The target was the tyrosine recombinase XerD from Gammaproteobacteria.

Target sequence: MQQQDSALIEQFLDALWIERNLAENTLASYRLDLQALAGWLALNNRSLLQAEALDLQAFLAERVEGGYKATSSARLLSAMRRLFQYLNREKMRADDPTALLASPKLPQRLPKDLSEAQVEALLQAPLRRSTVGAA

Starting binder sequence: SKKKKKKKKKKDDEDDEEIFLELFQEVLDAMIDILFDFIDFKNANDPESIKEGLKKFEEALKKLEKIAAANGGNRFDFLIKFFRQFEKELEEEL

Modelled complex:
């Protein structure tokens, strides 16, 4: 893990603690998750400031495929989303790599009118699909 | 007629993709907010808040599945599988 990333993690957690009054174990858990992410990124020659959406997806996938508990991976996802929202908010990054719409592999958002019918059509998918999904 | 904006036919496909991704991101962010609170509830050992959070998470996951099935193909199967596994594991802990 790069030393810059260690400092960013602590700065983020301190800001998070001020904002949310979280349990001590929650902050400790987020620290471990973000340190693991930063360590993994360093093995791939990236820092937290250089991380891309594909890096984050790959790390999360590696945890899921590696047999980690889903609760551990959910903690990582939550921590990553909050960290990168914080980095973007504080202007340490111009983008948010946890925002799927900013991914270079997906079409960029166009400044166009969205029809209400298109939105409703996307949201009207039948709930019966969840029963077929079997979980 | 006005049932489709033919001038924007090709761009409507791109706009439909952007609408889909924006809606998917909104639901995903809501789920992550639920996860964030939920992890704190679990670490505080508050089982009633955990059960309520799981219920809200299931509702959001159903919406996410609908959005993905409508226009996402299999691109988000990883995330959906991950969330279903999370839900399953948490139910077993309750």
């Amino acid at each position: 893990m790069q030393q810059q990333d260690s400092a960013l993690i602590e700065q983020f957690l301190d800001a998070l603690w001020i904002e949310r009054n979280l349990a001590e174990n929650t902050l400790a858990s987020y620290r471990l998750d973000l340190q693991a992410l930063a360590g993994w990124l360093a093995l791939n020659n990236r820092s937290l400031l250089q991380a891309e959406a594909l890096d984050l997806q790959a790390f999360l996938a590696e945890r899921v495929e590696g047999g980690y508990k889903a609760t551990s991976s959910a903690r990582l996802l939550s921590a990553m989303r909050r960290l990168f929202q914080y980095l973007n908010r504080e202007k340490m990054r111009a983008d948010d790599p946890t925002a799927l719409l900013a991914s270079p592999k997906l079409p960029q958002r166009l400044p166009k009118d969205l029809s209400e019918a298109q939105v409703e059509a996307l949201l009207q998918a039948p709930l019966r699909r969840s029963t077929v999904g079997a979980a | 007629s006005k049932k489709k904006k033919k001038k924007k036919k090709k761009k409507d496909d791109e706009d439909d993709e952007e609408i889909f991704l924006e809606l998917f991101q909104e639901v995903l962010d809501a789920m992550i907010d639920i996860l964030f609170d939920f992890i704190d509830f679990k670490n505080a050992n508050d089982p009633e808040s955990i059960k309520e959070g799981l219920k809200k998470f299931e509702e959001a996951l159903k919406k996410l599945e609908k959005i993905a099935a409508a226009n996402g193909g299999n691109r988000f199967d990883f995330l959906i599988k991950f969330f279903r596994q999370f839900e399953k594991e948490l139910e077993e802990e309750l």

All structures here were computed, and every verdict on binding comes from evaluating their modelled interfaces, not from measurement.

The first candidate carried E22D/Q85H/E89L. Binder E22 had rested against target L101, while on the binder's third helix Q85 touched target A70 and E89 lay against K69 and A70, hydrogen-bonding to the A70 backbone. It came out far behind the starting design in the prediction, with no reliable binding arrangement. Leucine cannot make that side-chain hydrogen bond, although any of the mutations could have contributed.

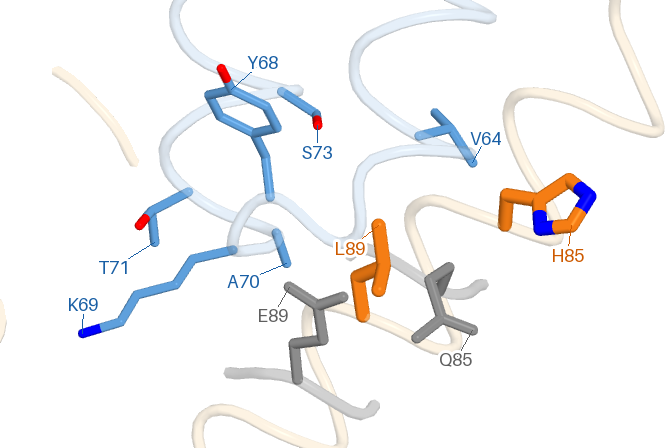
E89L and Q85H near target K69, A70 and T71, with old side chains gray, new ones orange and target residues blue. Dashes in these pictures mark polar contacts in a single prediction; the text counts only contacts that most of the models share.

K8Q/F82V paired a binder loop residue lacking consistent target contact with a third-helix phenylalanine that covered target L60, V64, S73, A74 and L77. The prediction put it behind, and its placement was uncertain. Short, β-branched valine may have underfilled this largely nonpolar patch, though it was not tested alone.

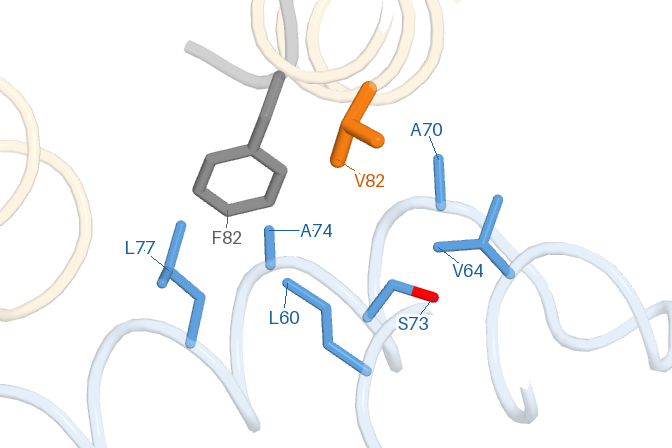
F82V beside target L60, V64, S73, A74 and L77.

Q85M replaced the binder glutamine touching target A70 with a nonpolar chain of similar length. This candidate also came out behind, with no dependable modelled complex. So small an original contact offered little explanation.

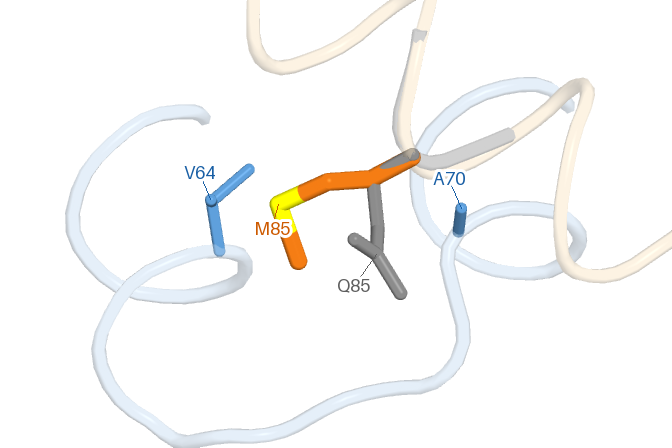
Q85M near target V64 and A70, with the variant laid onto the earlier pose.

A69Y enlarged a residue on the binder's second helix that had no regular partner on the target. It fell behind in the prediction and could not be placed with confidence, for reasons the contacts did not reveal.

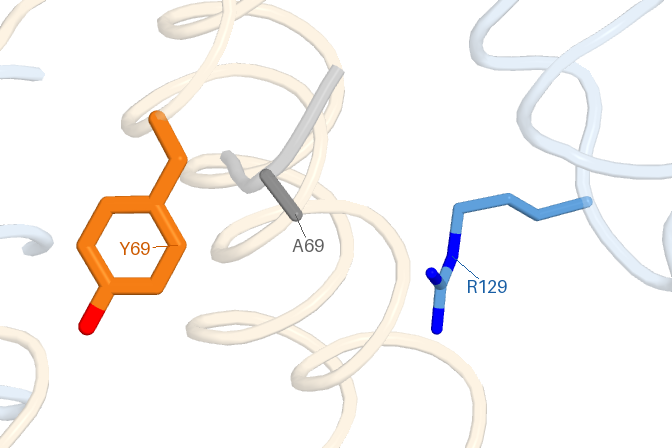
A69Y with target R129.

In F36M/D40T/L90P, two mutations lay on the binder's first helix. F36 had sat among target L16, R20, L22, Y30, S78 and R82, and D40 had touched L22 and hydrogen-bonded to T26 and the A23 backbone. Binder L90 only grazed target T71. The candidate came out behind, its modelled position unresolved. Threonine may have missed aspartate's hydrogen bonds, or proline may have disturbed the third helix.

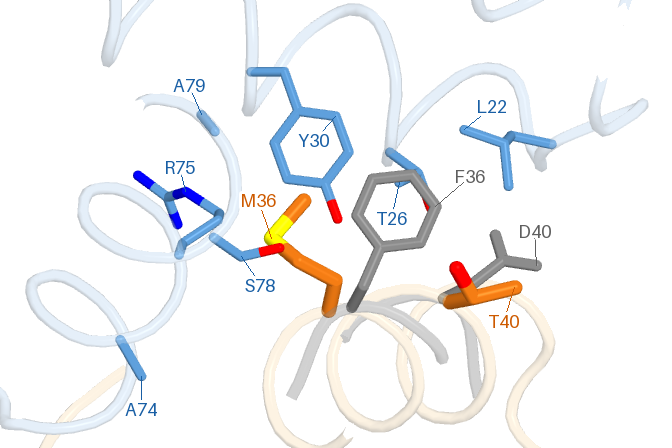
F36M and D40T near target L22, T26, Y30 and S78, with the variant laid onto the earlier pose.

E22D/I32M/F86N altered the binder's contact with target L101, along with I32, which lay across target L77, S78 and R81, and F86, which covered A70, T71 and A74. The prediction placed it behind and yielded no trustworthy complex. Trading an aromatic ring for a small amide plausibly cost nonpolar packing, but that effect was not isolated.

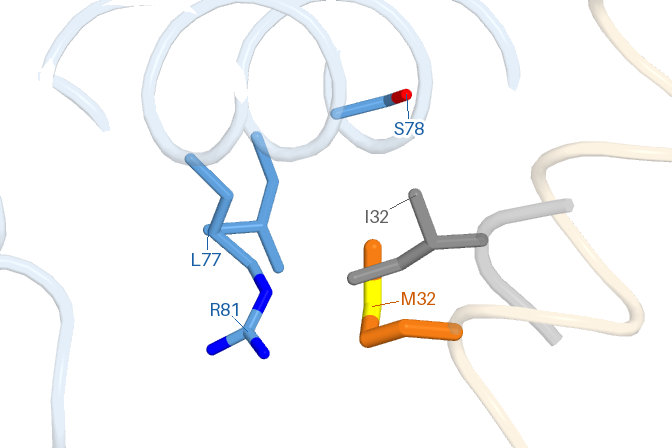
I32M beside target L77, S78 and R81.

F36L/I39V/R84H shrank binder F36, near the target's R20 and R82, and binder I39, which met target Y30 and R75. Binder R84 had no persistent contact. This one came out behind as well, without a well-defined predicted arrangement. The smaller side chains may have given up packing while offering the arginines nothing polar.

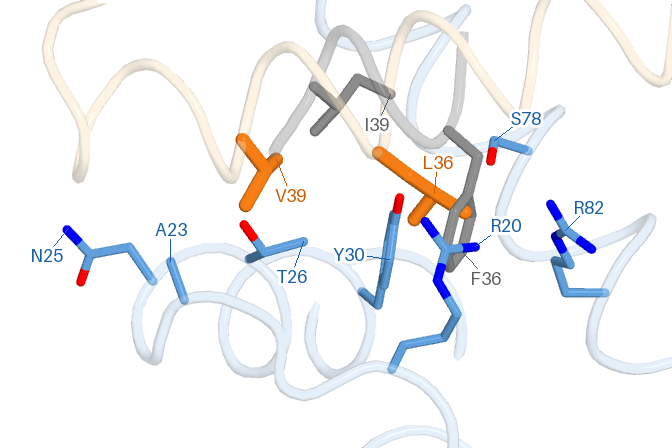
F36L and I39V near target R20, T26, Y30 and R82, with the variant laid onto the earlier pose.

L23E/F36E/D40N changed three residues of the binder's first helix: L23 against target L123, F36 beside R20, Y30 and R82, and D40 at A23 and T26. It came out ahead in the prediction and became the incumbent. Binder E36 formed salt bridges with both arginines and a hydrogen bond with Y30, N40 kept the hydrogen bonds of D40, and E23 had no stable contact. The binder shifted, bringing its F76 against target A102 and losing the contacts of E22 with L101 and Q25 with the L100 backbone. Charge pairing at position 36 seemed the likeliest benefit, though the mutations arrived together.

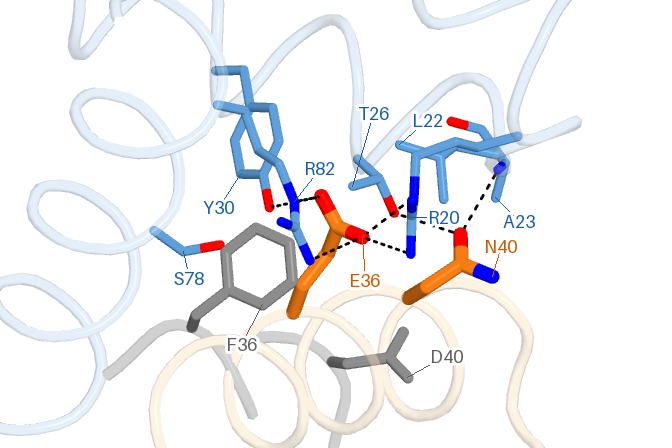
F36E and D40N among target R20, A23, T26, Y30 and R82.

F82L acted on the binder ring that now lay over target V64, S73, A74 and L77. The prediction put it ahead, and it was carried forward. In a shifted complex, leucine touched target V64, A70 and S73. Read alongside the valine candidate, this suggested a patch suited to a nonpolar side chain less bulky than phenylalanine but with more reach than valine.

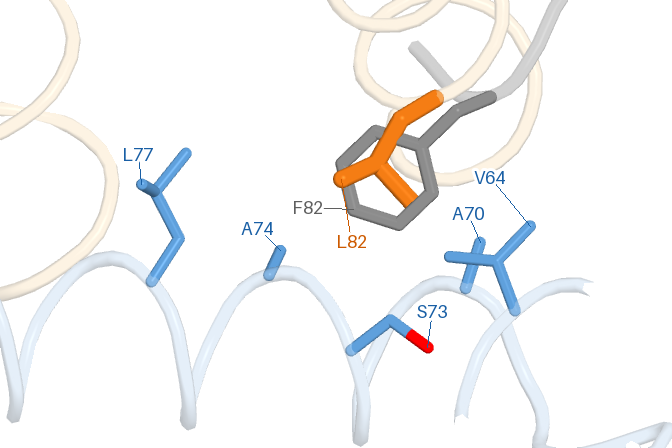
F82L against target V64, A70, S73, A74 and L77.

R75H/E89M changed a binder loop arginine that brushed target A102 and S103, and the glutamate that hydrogen-bonded to the backbone of target A70 and T71. It came out behind the incumbent in the prediction. H75 met target P104, L106 and Q108 and bonded to the L106 backbone, while M89 merely rested on T71. The new loop contacts may not have repaid the loss of the glutamate's hydrogen bonds.

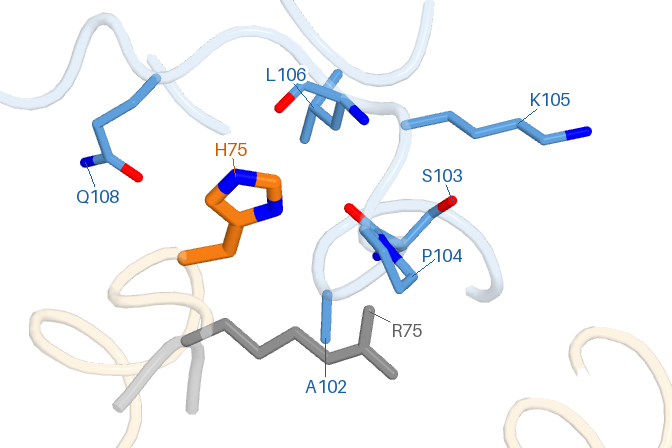
R75H beside target P104, L106 and Q108.

E36F/N40D/F76K restored two starting residues and altered the binder phenylalanine touching target A102. Binder E36 had paired with target R20 and R82, and N40 had bonded to A23 and T26. In the prediction this candidate fell behind. The binder moved, F36 lay against target L16, Y30 and R82 without salt bridges, D40 bonded only to T26, and K76 touched A102 and S103. The thinner polar network was a plausible cause.

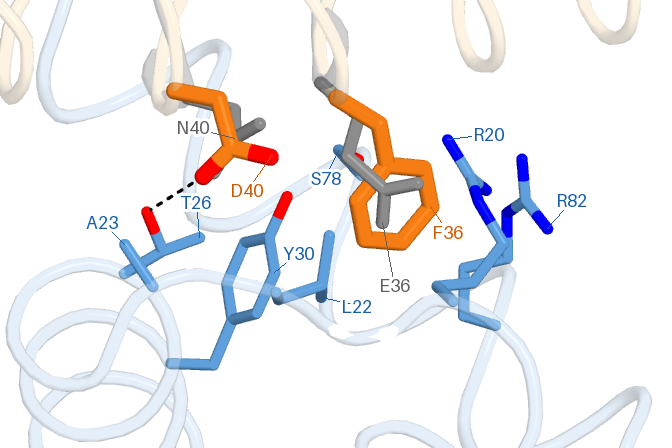
E36F and N40D near target R20, A23, T26, Y30 and R82, with the old binder laid onto the new pose.

Neither binder residue changed by K9Y/F24Y, one in a loop and one on the first helix, had a lasting target contact in the incumbent. The pair came out ahead in the prediction, and both were kept. Y9 remained unengaged, but Y24 lay against target L100 and hydrogen-bonded to the L101 backbone. Position 24 was therefore the more likely contributor, since tyrosine adds a hydroxyl to the same packing ring.

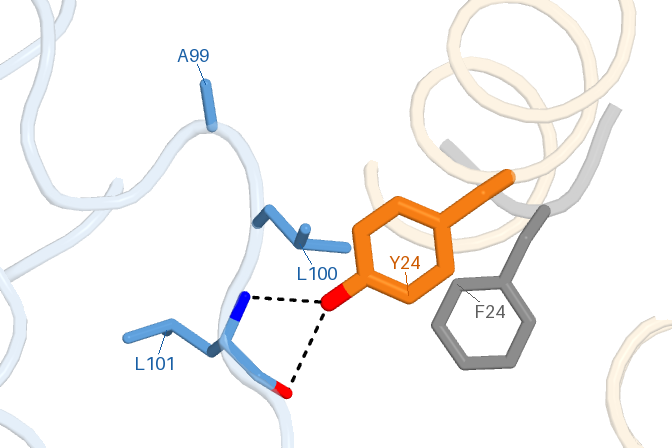
F24Y beside target A99, L100 and L101.

Q25Y/R75Y/F78Q involved binder Q25 against target A99, binder R75 with its main-chain hydrogen bond to target S103, and third-helix F78 over target L60, A61 and V64. The prediction left it far behind. Y25 still touched A99 and Y75 bonded to target K105, but Q78 lost its hold, and the shifted binder also lost contacts from Y24 to L100 and L82 to L60. A polar amide probably suited the hydrophobic patch poorly, although it may not have acted alone.

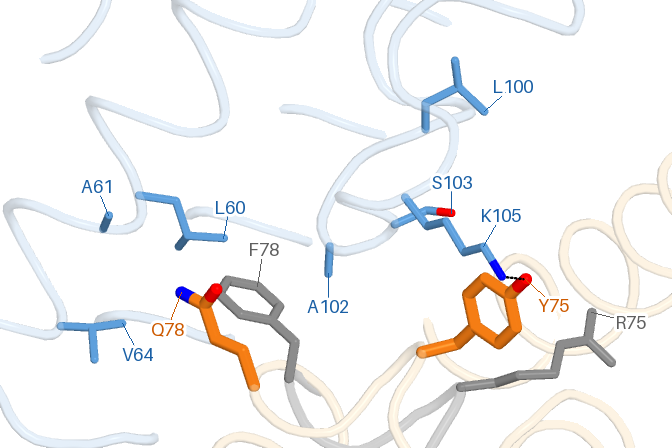
F78Q and R75Y with target L60, A61, V64, S103 and K105.

F78L by itself changed the same binder ring over target L60, A61 and V64. It came out ahead in the prediction and took over as incumbent. Leucine preserved those contacts, while binder R75 gained packing with target A102 and a hydrogen bond to the S103 backbone, despite approaching the like-charged K105. The smaller hydrophobic residue may have let the neighboring binder loop settle closer.

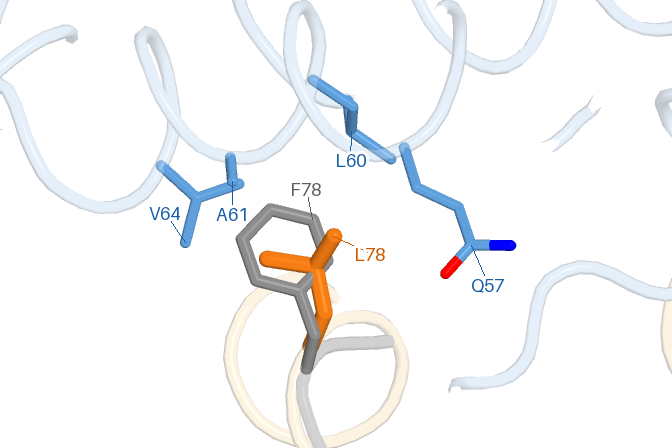
F78L against target L60, A61 and V64, with the old binder laid onto the new pose.

K88E reversed a charge on the binder's third helix at a position with no sustained target contact. It came out about level in the prediction, so the incumbent stayed. Glutamate found no partner either, consistent with a position outside the interface.

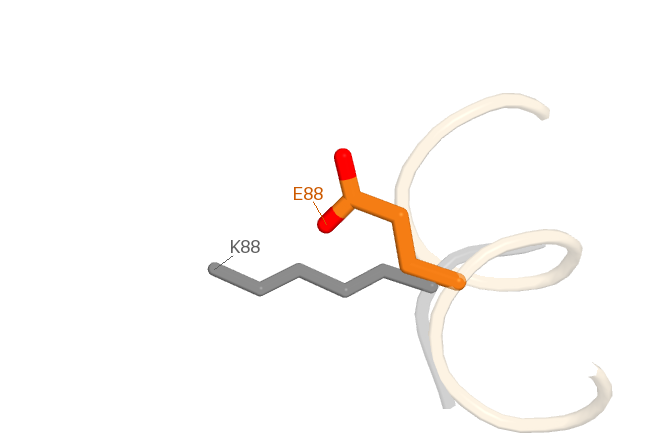
K88E, with no target residue close enough to be drawn.

Q85D shortened a binder side chain that only skimmed target V64 and A70. The prediction showed essentially a tie, and the mutation was not adopted. Aspartate still grazed A70, while binder K81 lost its salt bridge to target E65. The position appeared peripheral, though methionine had fared poorly there in the starting design.

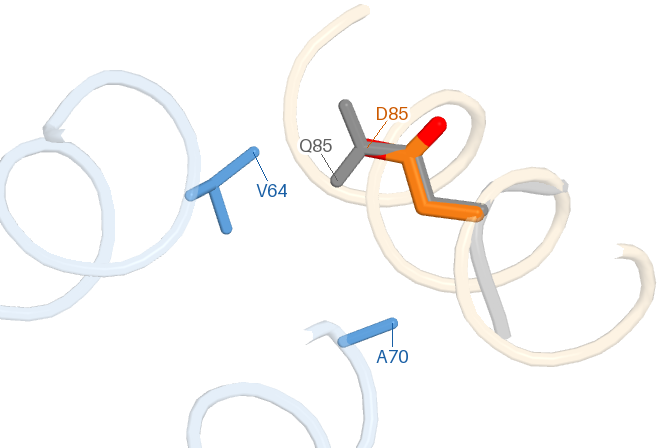
Q85D near target V64 and A70.

R75P/L78R/E89M replaced binder R75 along target A102, S103 and K105, L78 on the L60, A61 and V64 patch, and E89 with its hydrogen bonds to A70 and T71. This candidate came out far behind in the prediction. In a shifted complex, P75 just reached target P104 and P107, R78 left the patch for A102 and P104, and M89 only touched A70. Binder F20 and F76 also lost target L100. Each mutation had a plausible cost: proline lacks a backbone NH, arginine brings charge to a nonpolar site, and methionine lacks glutamate's carboxylate.

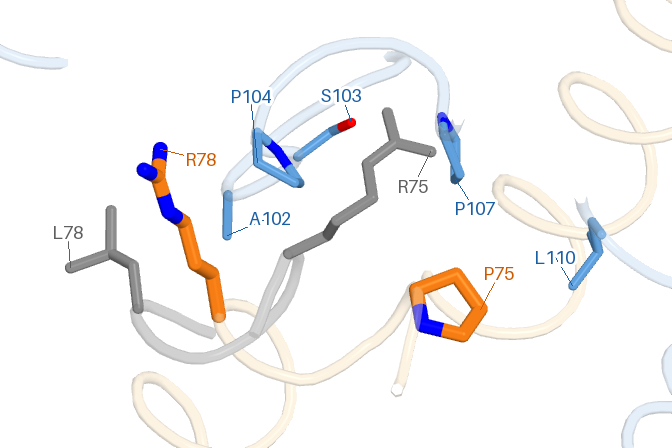
R75P and L78R near target A102, P104 and P107, with the old binder laid onto the new pose.

E36F alone changed the binder glutamate that paired with target R20 and R82 and bonded to Y30. The prediction placed it far behind. Phenylalanine lay against Y30 and R82 but made none of those polar bonds. Binder N40 and Q25 also lost hydrogen bonds to the target backbone, and F20 lost target L100. This single mutation showed the modelled importance of E36, probably as a charged anchor that positioned the whole first helix.

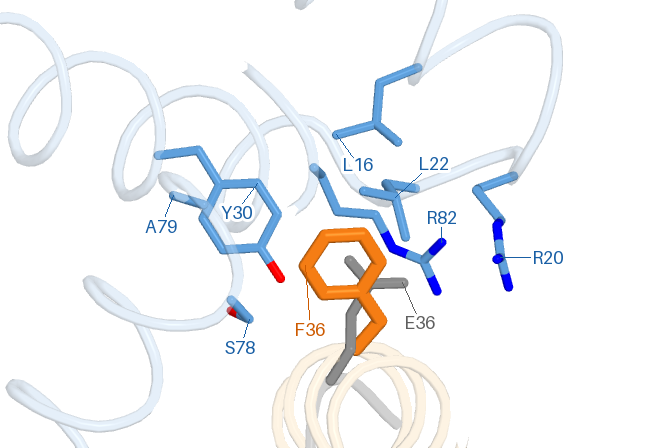
E36F among target R20, Y30 and R82.

L79K put a charge on the binder's third helix where leucine had nestled against target L77 and L101. It came out far behind in the prediction, and no credible arrangement emerged. Burying lysine between leucines would be expected to cost its hydration without supplying a counter-charge.

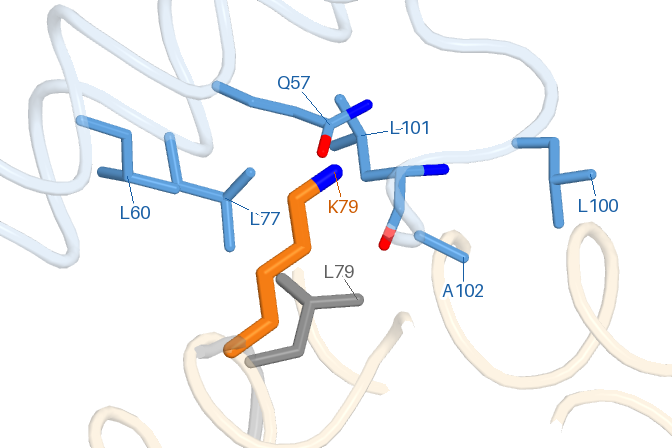
L79K near target L77 and L101, with the variant laid onto the earlier pose.

The best design overall carried K9Y/L23E/F24Y/F36E/D40N/F78L/F82L. It came out far ahead of the start in the prediction, with a confidently modelled interface.

Final binder sequence: SKKKKKKKYKKDDEDDEEIFLEEYQEVLDAMIDILEDFINFKNANDPESIKEGLKKFEEALKKLEKIAAANGGNRFDLLIKLFRQFEKELEEEL

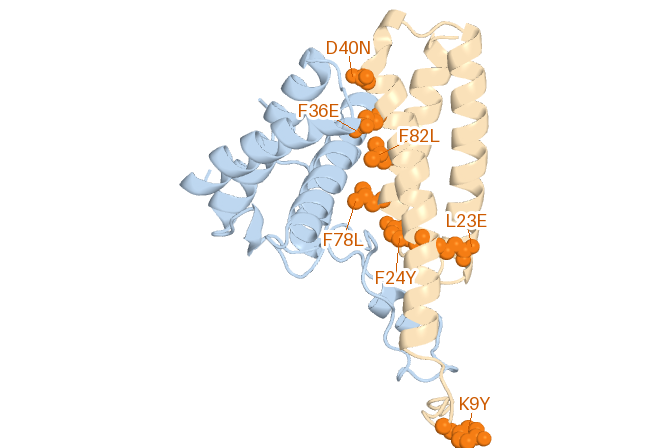
The final complex, with the target pale blue, the binder pale orange and side chains that differ from the start as orange spheres.

Against XerD, the predictions favored a binder combining acidic anchors with well-fitted hydrophobic packing. On the first helix, the clearest preference was for glutamate at 36, facing target R20, R82 and Y30. Binder D29 and D33 added salt bridges to target R81, R20 and R82, though neither was varied. The favored designs also had asparagine at 40, bonding to target A23 and T26, and tyrosine at 24, meeting L100 and the L101 backbone, each introduced alongside other mutations.

On the third helix, the predictions favored leucine over phenylalanine at 78 and 82, and over lysine at 79, against the target surface formed by L60, A61, V64, A70, A74, L77 and L101. Binder I32 and F86 extended the nonpolar packing, while E89 bonded to target A70 and T71, and binder R75 to the S103 backbone. Every candidate replacing one of these four fell behind, although always with other mutations present.

The predictions argued against phenylalanine at binder position 36 and lysine at 79 and, less cleanly, against polar or charged residues at 78, valine at 82 and nonpolar residues at 89. Glutamate at 88 and aspartate at 85 were tolerated but brought no predicted gain.